The target was a hydrogenase expression/formation protein from Gammaproteobacteria.

Target sequence: MPSPLVERLIEELNYPHLSEENFESFIQKEEFSVLFLTEQPKQFPESNDVAVILPELIKAFPKLTPAVVSTDYERELRGRYNFRAYPALVFLKQGKYLGDITKVRNWDEYMSMISDLLSKEPTCDPGIGTPVVFNPGPASCGH

Starting binder sequence: SGEEEAERRRLIERAIDLYAELQRLRPGGEPVDEEEREEQRRRMRSESLENLRRLIRIFEVLIEYEKERERERRQ

A model of the two together, with the target as the first chain:
Amino acid sequence: MPSPLVERLIEELNYPHLSEENFESFIQKEEFSVLFLTEQPKQFPESNDVAVILPELIKAFPKLTPAVVSTDYERELRGRYNFRAYPALVFLKQGKYLGDITKVRNWDEYMSMISDLLSKEPTCDPGIGTPVVFNPGPASCGH
Amino acid sequence: SGEEEAERRRLIERAIDLYAELQRLRPGGEPVDEEEREEQRRRMRSESLENLRRLIRIFEVLIEYEKERERERRQ
């Protein structure tokens, strides 16, 4: 059960809530997106901190479209994006991986890290659990 | 720039005071000593006034959440 601070993002700020059913369409549609993975706040109390920080990050980087990942889908995405800790913010450009920020950071760290991430070229998904489909096209990532 | 610098100093001290209050309210939070305060001042000196105000808003929301949790534990 999400904390009141995470629920605020979905219910009051209208952040998309992503599950297997809508995840791919969301990430392909958005130019830049940031995915918020919380696990369970009781196990990772830092998720409340990031839940309050994230709206301020969006104000600072308005190109980002935020979304909250449903807790029952987070495990699939942990494998896909190969991040090692919660809470996690995973950054994408047109559905392709830019990078992640795990745990709670100081504000100046977020500013520099996100600026760097948004300036990078995206890559294929890093994850161990992502199927490798051989497709040698020049822009292909082997989904 | 003298007025801006005075405002920057005020916002930094406010942010540090809120950070220390948040640590006091959290279960297992550690007291914020003068060494930690000085490190936070150093980190915050390069921040814009807008970003300092943003940090203050973040801390205020978290503090109100922690106060509500404390009240609920007393019930």

All structures and effects on binding were computed predictions, not measurements.

## Mutant 1

The binder received glutamine in place of Glu47, a loop residue lying near the like-charged target Asp108. There was reason to expect much stronger binding. Gln47 packed against target Trp107 and Asp108, while binder Arg43 gained a contact with target Asn106 and a salt bridge to Asp108. Removing the charge probably relieved repulsion. This mutant became the template, the best design so far, on which further mutants were built and against which they were compared.

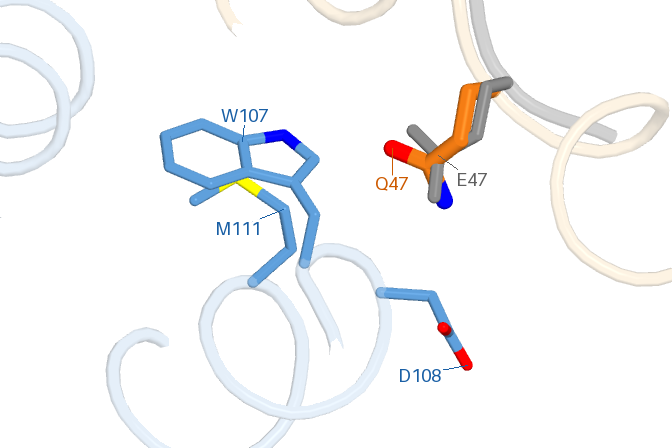
Glutamine (orange) in place of binder Glu47 (gray), with target Trp107, Asp108 and Met111 (blue). These views use one predicted model apiece and draw its polar contacts as dashes; the description keeps to bonds found in a majority of the models.

## Mutant 2

Lysine was put in place of Arg26, asparagine in place of Arg43 and isoleucine in place of Val61. On the target, the old residues had contacted Asp49; Asn106, Asp108 and Glu109; and Val52, respectively. These mutations were predicted to weaken binding greatly. Lys26 and Ile61 kept their predecessors' contacts, whereas Asn43 made no stable ones and binder Gln47 left target Asp108. No single cause could be isolated.

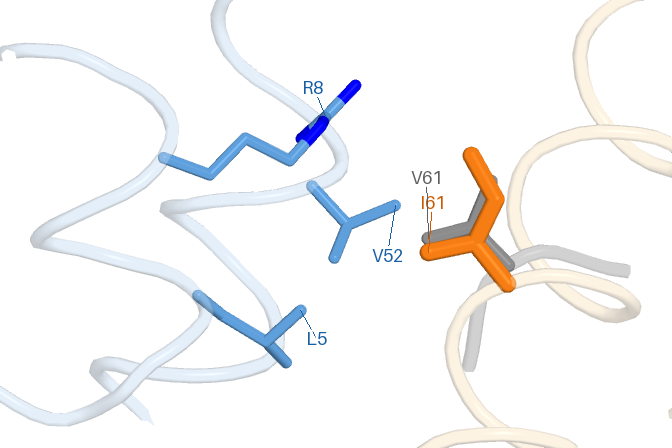
Isoleucine in place of Val61, with target Leu5, Arg8 and Val52.

## Mutant 3

The mutation was serine in place of Asn51, which had rested on target Trp107 from the binder's third helix. The modelled grip on the target loosened sharply. Ser51 only grazed the tryptophan, suggesting that the shorter side chain covered its ring poorly.

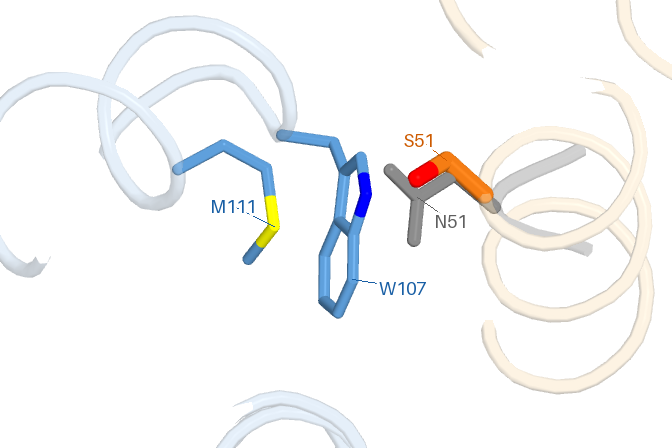
Serine in place of Asn51, with target Trp107 and Met111.

## Mutant 4

This mutant carried alanine in place of Gly29, valine in place of Arg57 and threonine in place of Val61. Gly29 had no stable target contact, Arg57 had paired with target Glu56 near the positive Lys59, and Val61 had touched target Val52. The changes increased the binder's predicted affinity, and the mutant became the template. Ala29 stayed off the interface, Val57 and Thr61 packed on the same partners, and binder Leu55 reached target Trp107. Relief of repulsion from Lys59 may have offset the lost salt bridge, although no mutation could be credited alone.

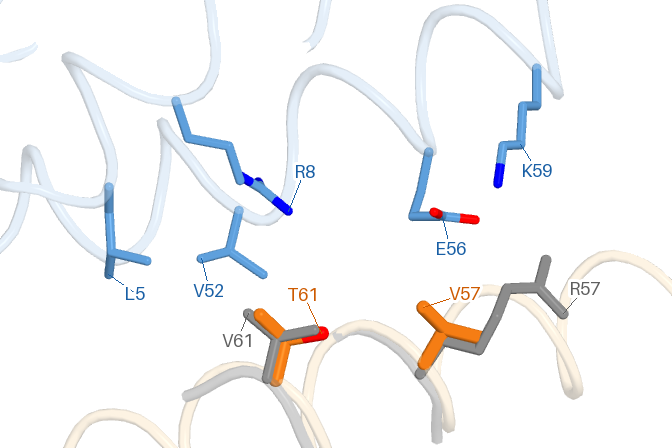
Valine in place of Arg57 and threonine in place of Val61, with target Val52, Glu56 and Lys59.

## Mutant 5

Isoleucine was tested in place of Leu62, which had packed against target Asp49 and Val52. There was reason to expect weaker binding. Ile62 kept both contacts, but binder Tyr65 lost its packing and hydrogen bond with target Asn48. Branching nearer the backbone may have shifted how the helix sat.

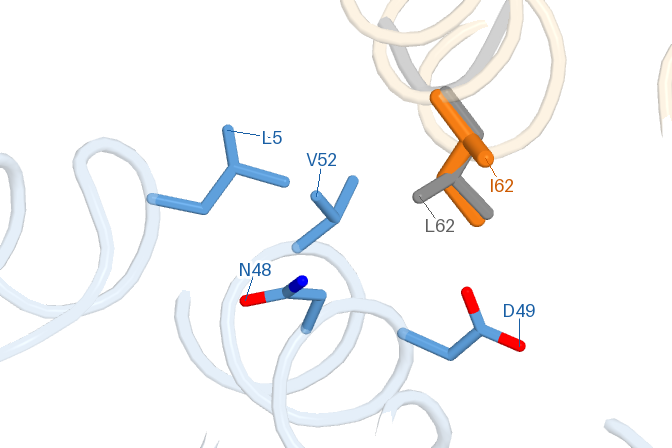
Isoleucine in place of Leu62, with target Asn48, Asp49 and Val52.

## Mutant 6

The mutations were aspartate in place of Asn51, alanine in place of Arg54, glutamine in place of Leu55 and arginine in place of Val57. The first three old residues had touched target Trp107; Arg54 had also reached target Glu56, Lys59 and Ala60, and Val57 had touched Glu56. The combination was predicted to strengthen binding and became the template.

Asp51 hydrogen-bonded to target Trp107 as binder Gln47 ceased to, and Gln55 packed on the same ring. Ala54 retained target Glu56 and Trp107, while Arg57 recovered its salt bridge to Glu56. A carboxylate suits the tryptophan's ring NH, so Asp51 plausibly contributed, but the four mutations were not separated.

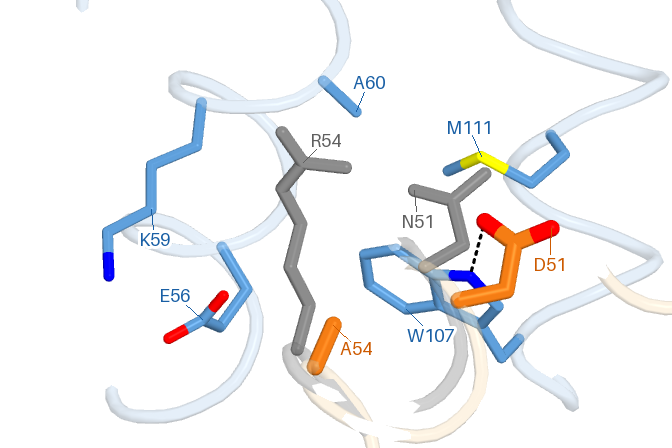
Alanine in place of Arg54 and aspartate in place of Asn51, with target Glu56, Lys59, Ala60 and Trp107.

## Mutant 7

The binder received serine in place of Arg26, glutamine in place of Arg43, tyrosine in place of Ile58 and valine in place of Thr61. The arginines had paired with target Asp49 and Asp108, respectively; Ile58 had touched target Val52, Ile53, Glu56 and Trp107, and Thr61 only Val52. The predicted grip loosened drastically, and the binder could not be placed reliably. Tyrosine may have been too bulky for this central, largely hydrophobic site.

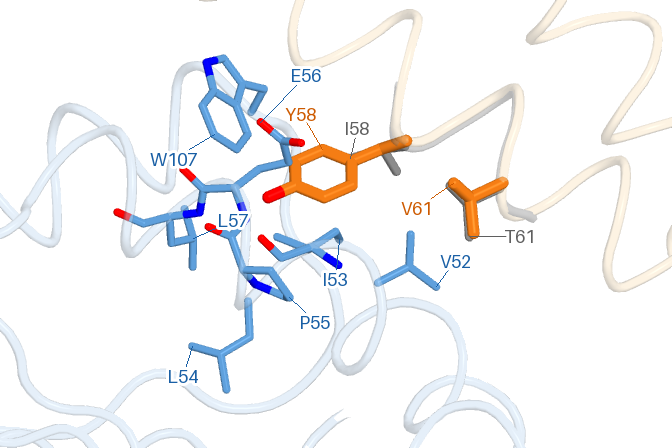
Tyrosine in place of Ile58 and valine in place of Thr61, overlaid on the template's pose, with target Val52, Ile53, Glu56 and Trp107.

## Mutant 8

Alanine was put in place of Arg43, the second-helix residue that had touched target Asn106 and paired with Asp108. The change did not appreciably alter predicted affinity, and the template was retained. Ala43 scarcely reached target Asp108, but binder Gln47 now packed against and hydrogen-bonded to it, perhaps compensating.

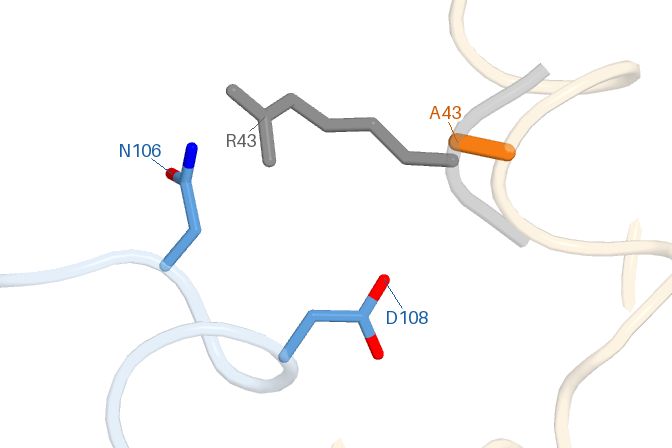
Alanine in place of Arg43, with target Asn106 and Asp108.

## Mutant 9

This mutant had glutamate in place of Arg43, asparagine in place of Asp51 and arginine in place of Thr61, whose main target partners had been Asp108, Trp107 and Val52, respectively. There was reason to expect weaker binding. Asn51 preserved the hydrogen bond, Glu43 made no stable contact, and Arg61 packed on target Val52 and Arg8. Repulsion between the two arginines was one possible cause.

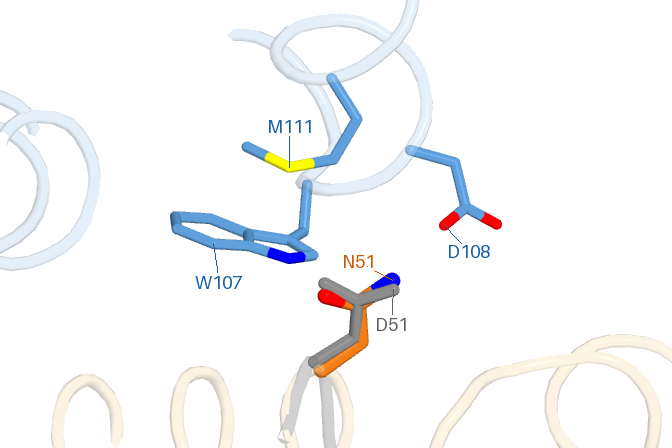
Asparagine in place of Asp51, with target Trp107, Asp108 and Met111.

## Mutant 10

The mutations were histidine in place of Arg57, alanine in place of Ile58 and phenylalanine in place of Tyr65. Arg57 had paired with target Glu56, Ile58 had filled the central site, and Tyr65 had covered target Pro4, Leu5 and Asn48. Together they were predicted to weaken binding greatly. His57 hydrogen-bonded to Glu56 and Phe65 kept the tyrosine's contacts, but Ala58 merely brushed target Val52. Lost hydrophobic packing was the likeliest explanation.

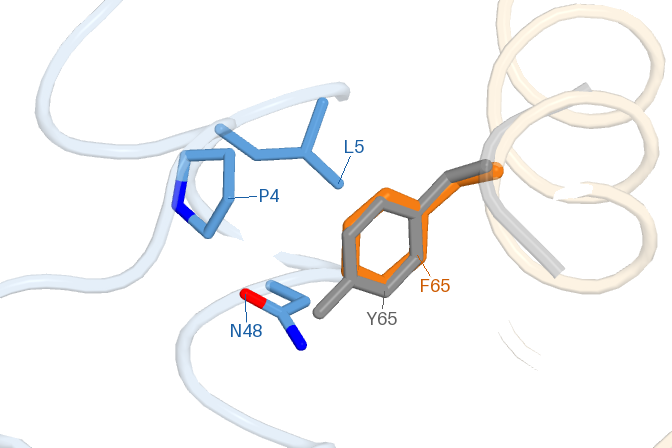
Phenylalanine in place of Tyr65, with target Pro4, Leu5 and Asn48.

## Mutant 11

The binder received glutamine in place of Arg26, serine in place of both Arg43 and Asp51, and arginine in place of Leu62. Their main target partners had been Asp49, Asp108, Trp107 and the Asp49–Val52 patch, respectively. The modelled grip loosened sharply. Both original salt bridges disappeared, although Ser51 hydrogen-bonded to target Trp107 and Arg62 paired with target Asp49. Binder Tyr65 left target Asn48, so the long arginine may have disturbed nearby packing.

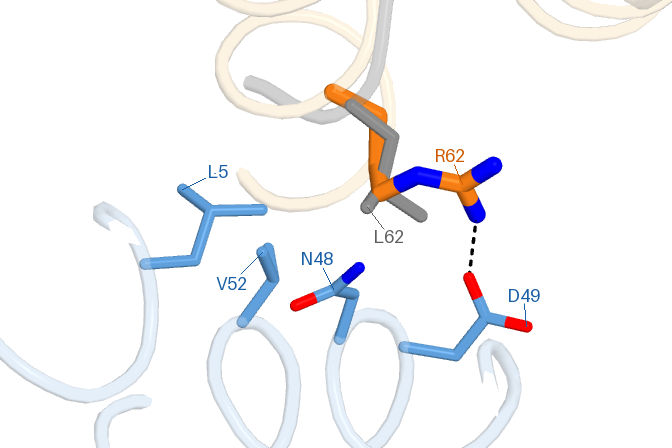
Arginine in place of Leu62, with target Asn48, Asp49 and Val52.

## Mutant 12

Valine was restored in place of Thr61, which had touched target Val52. The change left predicted affinity essentially unaltered, and threonine was kept. The similarly shaped Val61 made the same contact, suggesting that the hydroxyl mattered little.

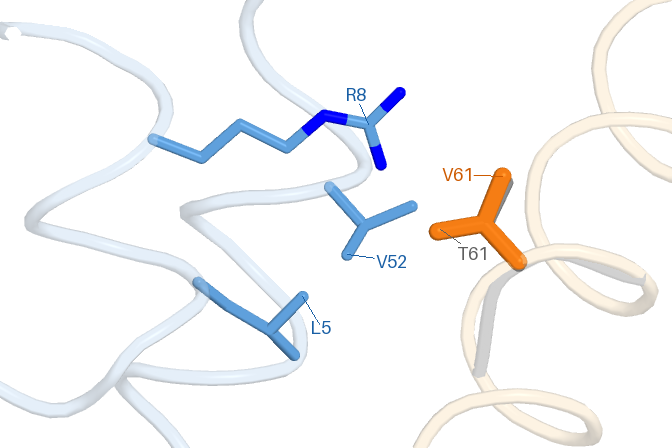
Valine in place of Thr61, with target Leu5, Arg8 and Val52.

## Mutant 13

This mutant carried arginine in place of Ala54, leucine in place of Tyr65 and arginine in place of Glu70. Ala54 had touched target Glu56 and Trp107, Tyr65 had covered target Pro4, Leu5 and Asn48, and Glu70 had no stable contact. There was reason to expect much weaker binding. No dependable binding position emerged. Since earlier templates had accommodated Arg54, losing the aromatic ring was a plausible but unisolated cause.

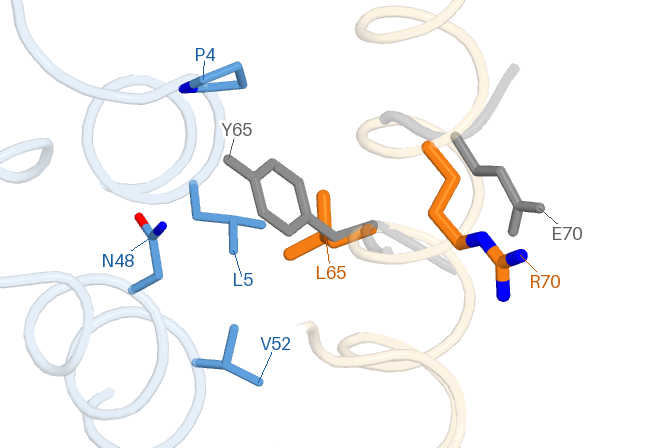
Leucine in place of Tyr65 and arginine in place of Glu70, overlaid on the template's pose, with target Pro4, Leu5 and Asn48.

## Mutant 14

Tyrosine was tested in place of Leu62, which had packed against target Asp49 and Val52. This mutation was predicted to weaken binding greatly. Tyr62 added contacts with target Leu5 and Asn48 and a hydrogen bond to Asp49, yet binder Tyr65 lost Asn48. The larger ring probably crowded its neighbor.

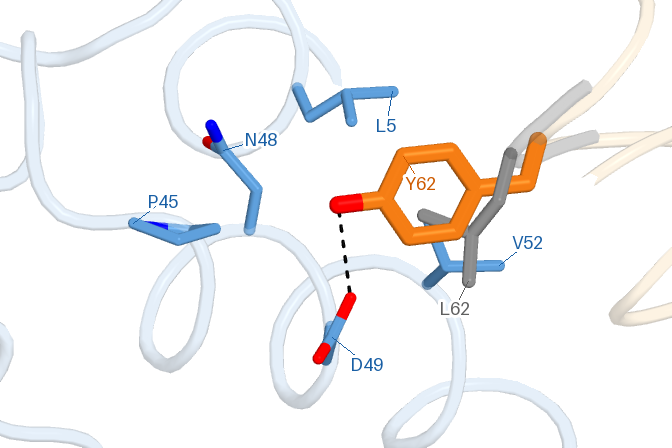
Tyrosine in place of Leu62, with target Leu5, Asn48, Asp49 and Val52.

## Mutant 15

The mutations were lysine in place of Ala54, tyrosine in place of Arg57 and asparagine in place of Leu62. The first two old residues had contacted target Glu56, and Leu62 target Asp49 and Val52. The predicted grip loosened sharply. Lys54 took over the salt bridge to Glu56, on which Tyr57 packed, while Asn62 hydrogen-bonded to Asp49 but abandoned Val52. Binder Ile58 also left target Glu56. The new polar contacts apparently could not replace the lost packing.

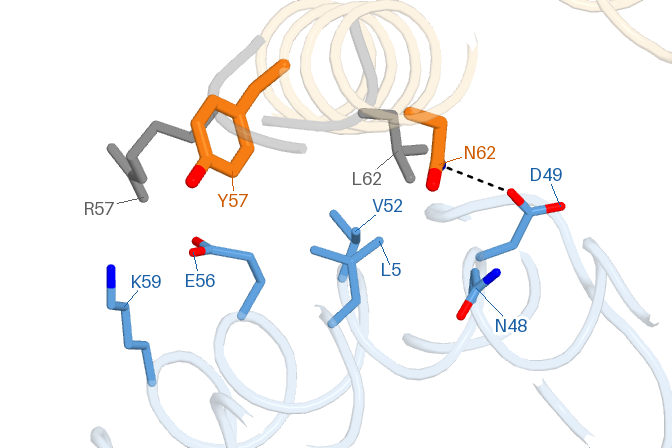
Asparagine in place of Leu62 and tyrosine in place of Arg57, with target Asp49, Val52, Glu56 and Lys59.

## Mutant 16

The binder received leucine in place of both Arg43 and Ile58, methionine in place of Ala54 and tryptophan in place of Gln55. Arg43 had paired with target Asp108, and the other three had surrounded target Trp107. The changes greatly decreased predicted affinity, leaving the binder's position uncertain. Added bulk around Trp107 may have prevented a close fit.

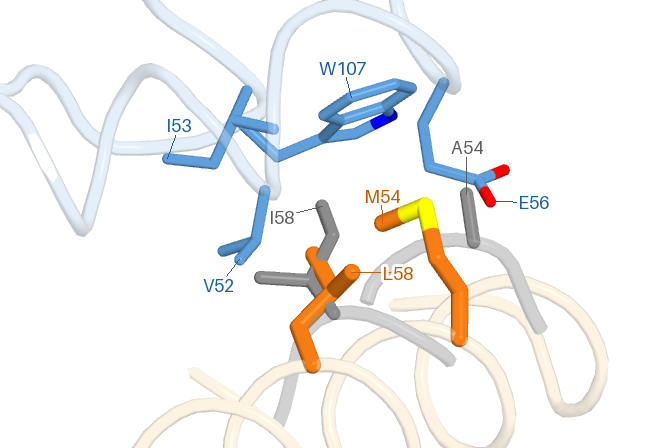
Leucine in place of Ile58 and methionine in place of Ala54, with target Val52, Ile53, Glu56 and Trp107.

## Mutant 17

This mutant had lysine in place of Arg26, glutamate in place of Asp51, arginine in place of Gln55 and tyrosine in place of Leu62. Arg26 and Leu62 had contacted target Asp49, and the other two target Trp107. There was reason to expect much weaker binding. Lys26 and Arg55 made no stable contacts, Glu51 lost the hydrogen bond and approached the like-charged target Asp108, and binder Ile58 left Trp107. Tyr62 hydrogen-bonded to Asp49 but, being unfavorable alone, probably contributed to the decline.

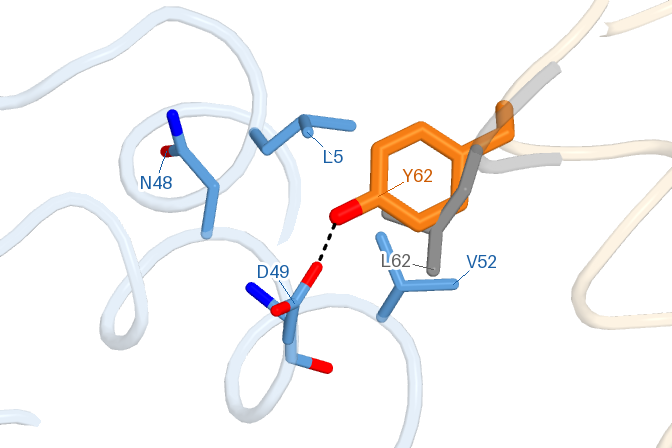
Tyrosine in place of Leu62, with target Leu5, Asn48, Asp49 and Val52.

## Mutant 18

Glutamine was put in place of Arg43, which had touched target Asn106 and paired with Asp108. The mutation was predicted to leave binding about as it was, and the template was retained. Gln43 hardly reached target Asp108, while binder Gln47 hydrogen-bonded to it, again suggesting a dispensable salt bridge.

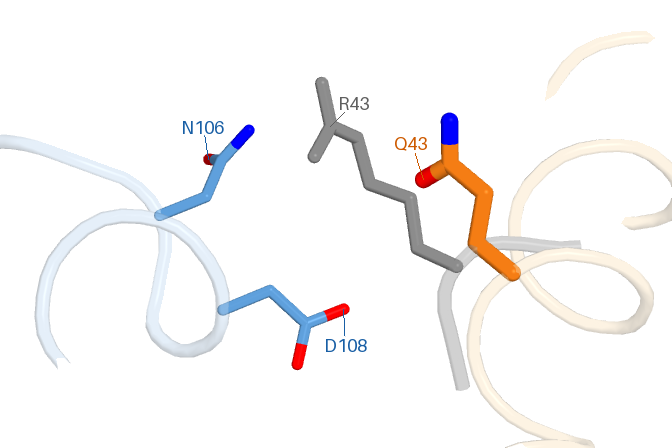
Glutamine in place of Arg43, with target Asn106 and Asp108.

## Final design and target preferences

Mutant 6 was the best overall, with a confidently modelled interface and much stronger predicted binding than the starting binder. It carried the new residues Ala29, Gln47, Asp51, Ala54, Gln55 and Thr61.

Final binder sequence: SGEEEAERRRLIERAIDLYAELQRLRPGAEPVDEEEREEQRRRMRSQSLEDLRAQIRIFETLIEYEKERERERRQ

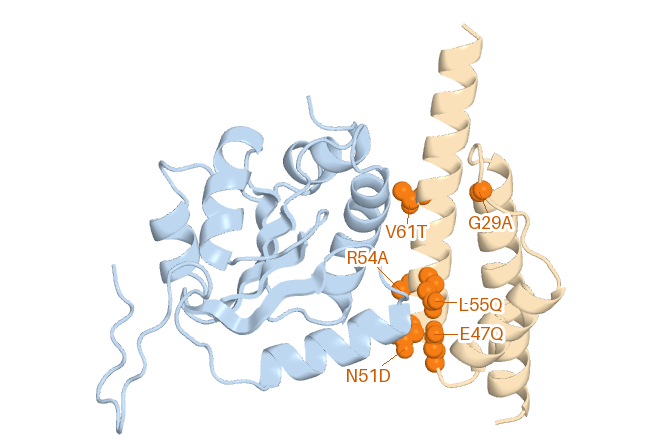
The final complex, with the target pale blue, the binder pale orange and side chains differing from the start as orange spheres.

The binder's third helix carried most of the interface. The predictions favored leucine at binder position 62, against target Asp49 and Val52, and aspartate or asparagine at 51, against target Trp107. Evidence from combined mutations also supported isoleucine at 58 in the central hydrophobic site, an aromatic ring at 65 over target Pro4 and Leu5, and keeping Arg26 paired with target Asp49. Binder position 61 accepted threonine or valine, and 43 tolerated alanine or glutamine.

The predictions favored neutral glutamine over glutamate at binder position 47, beside target Asp108. They disfavored serine at 51, every replacement tried at 62, and all combinations that altered 58, even where a mutant gained hydrogen bonds or salt bridges.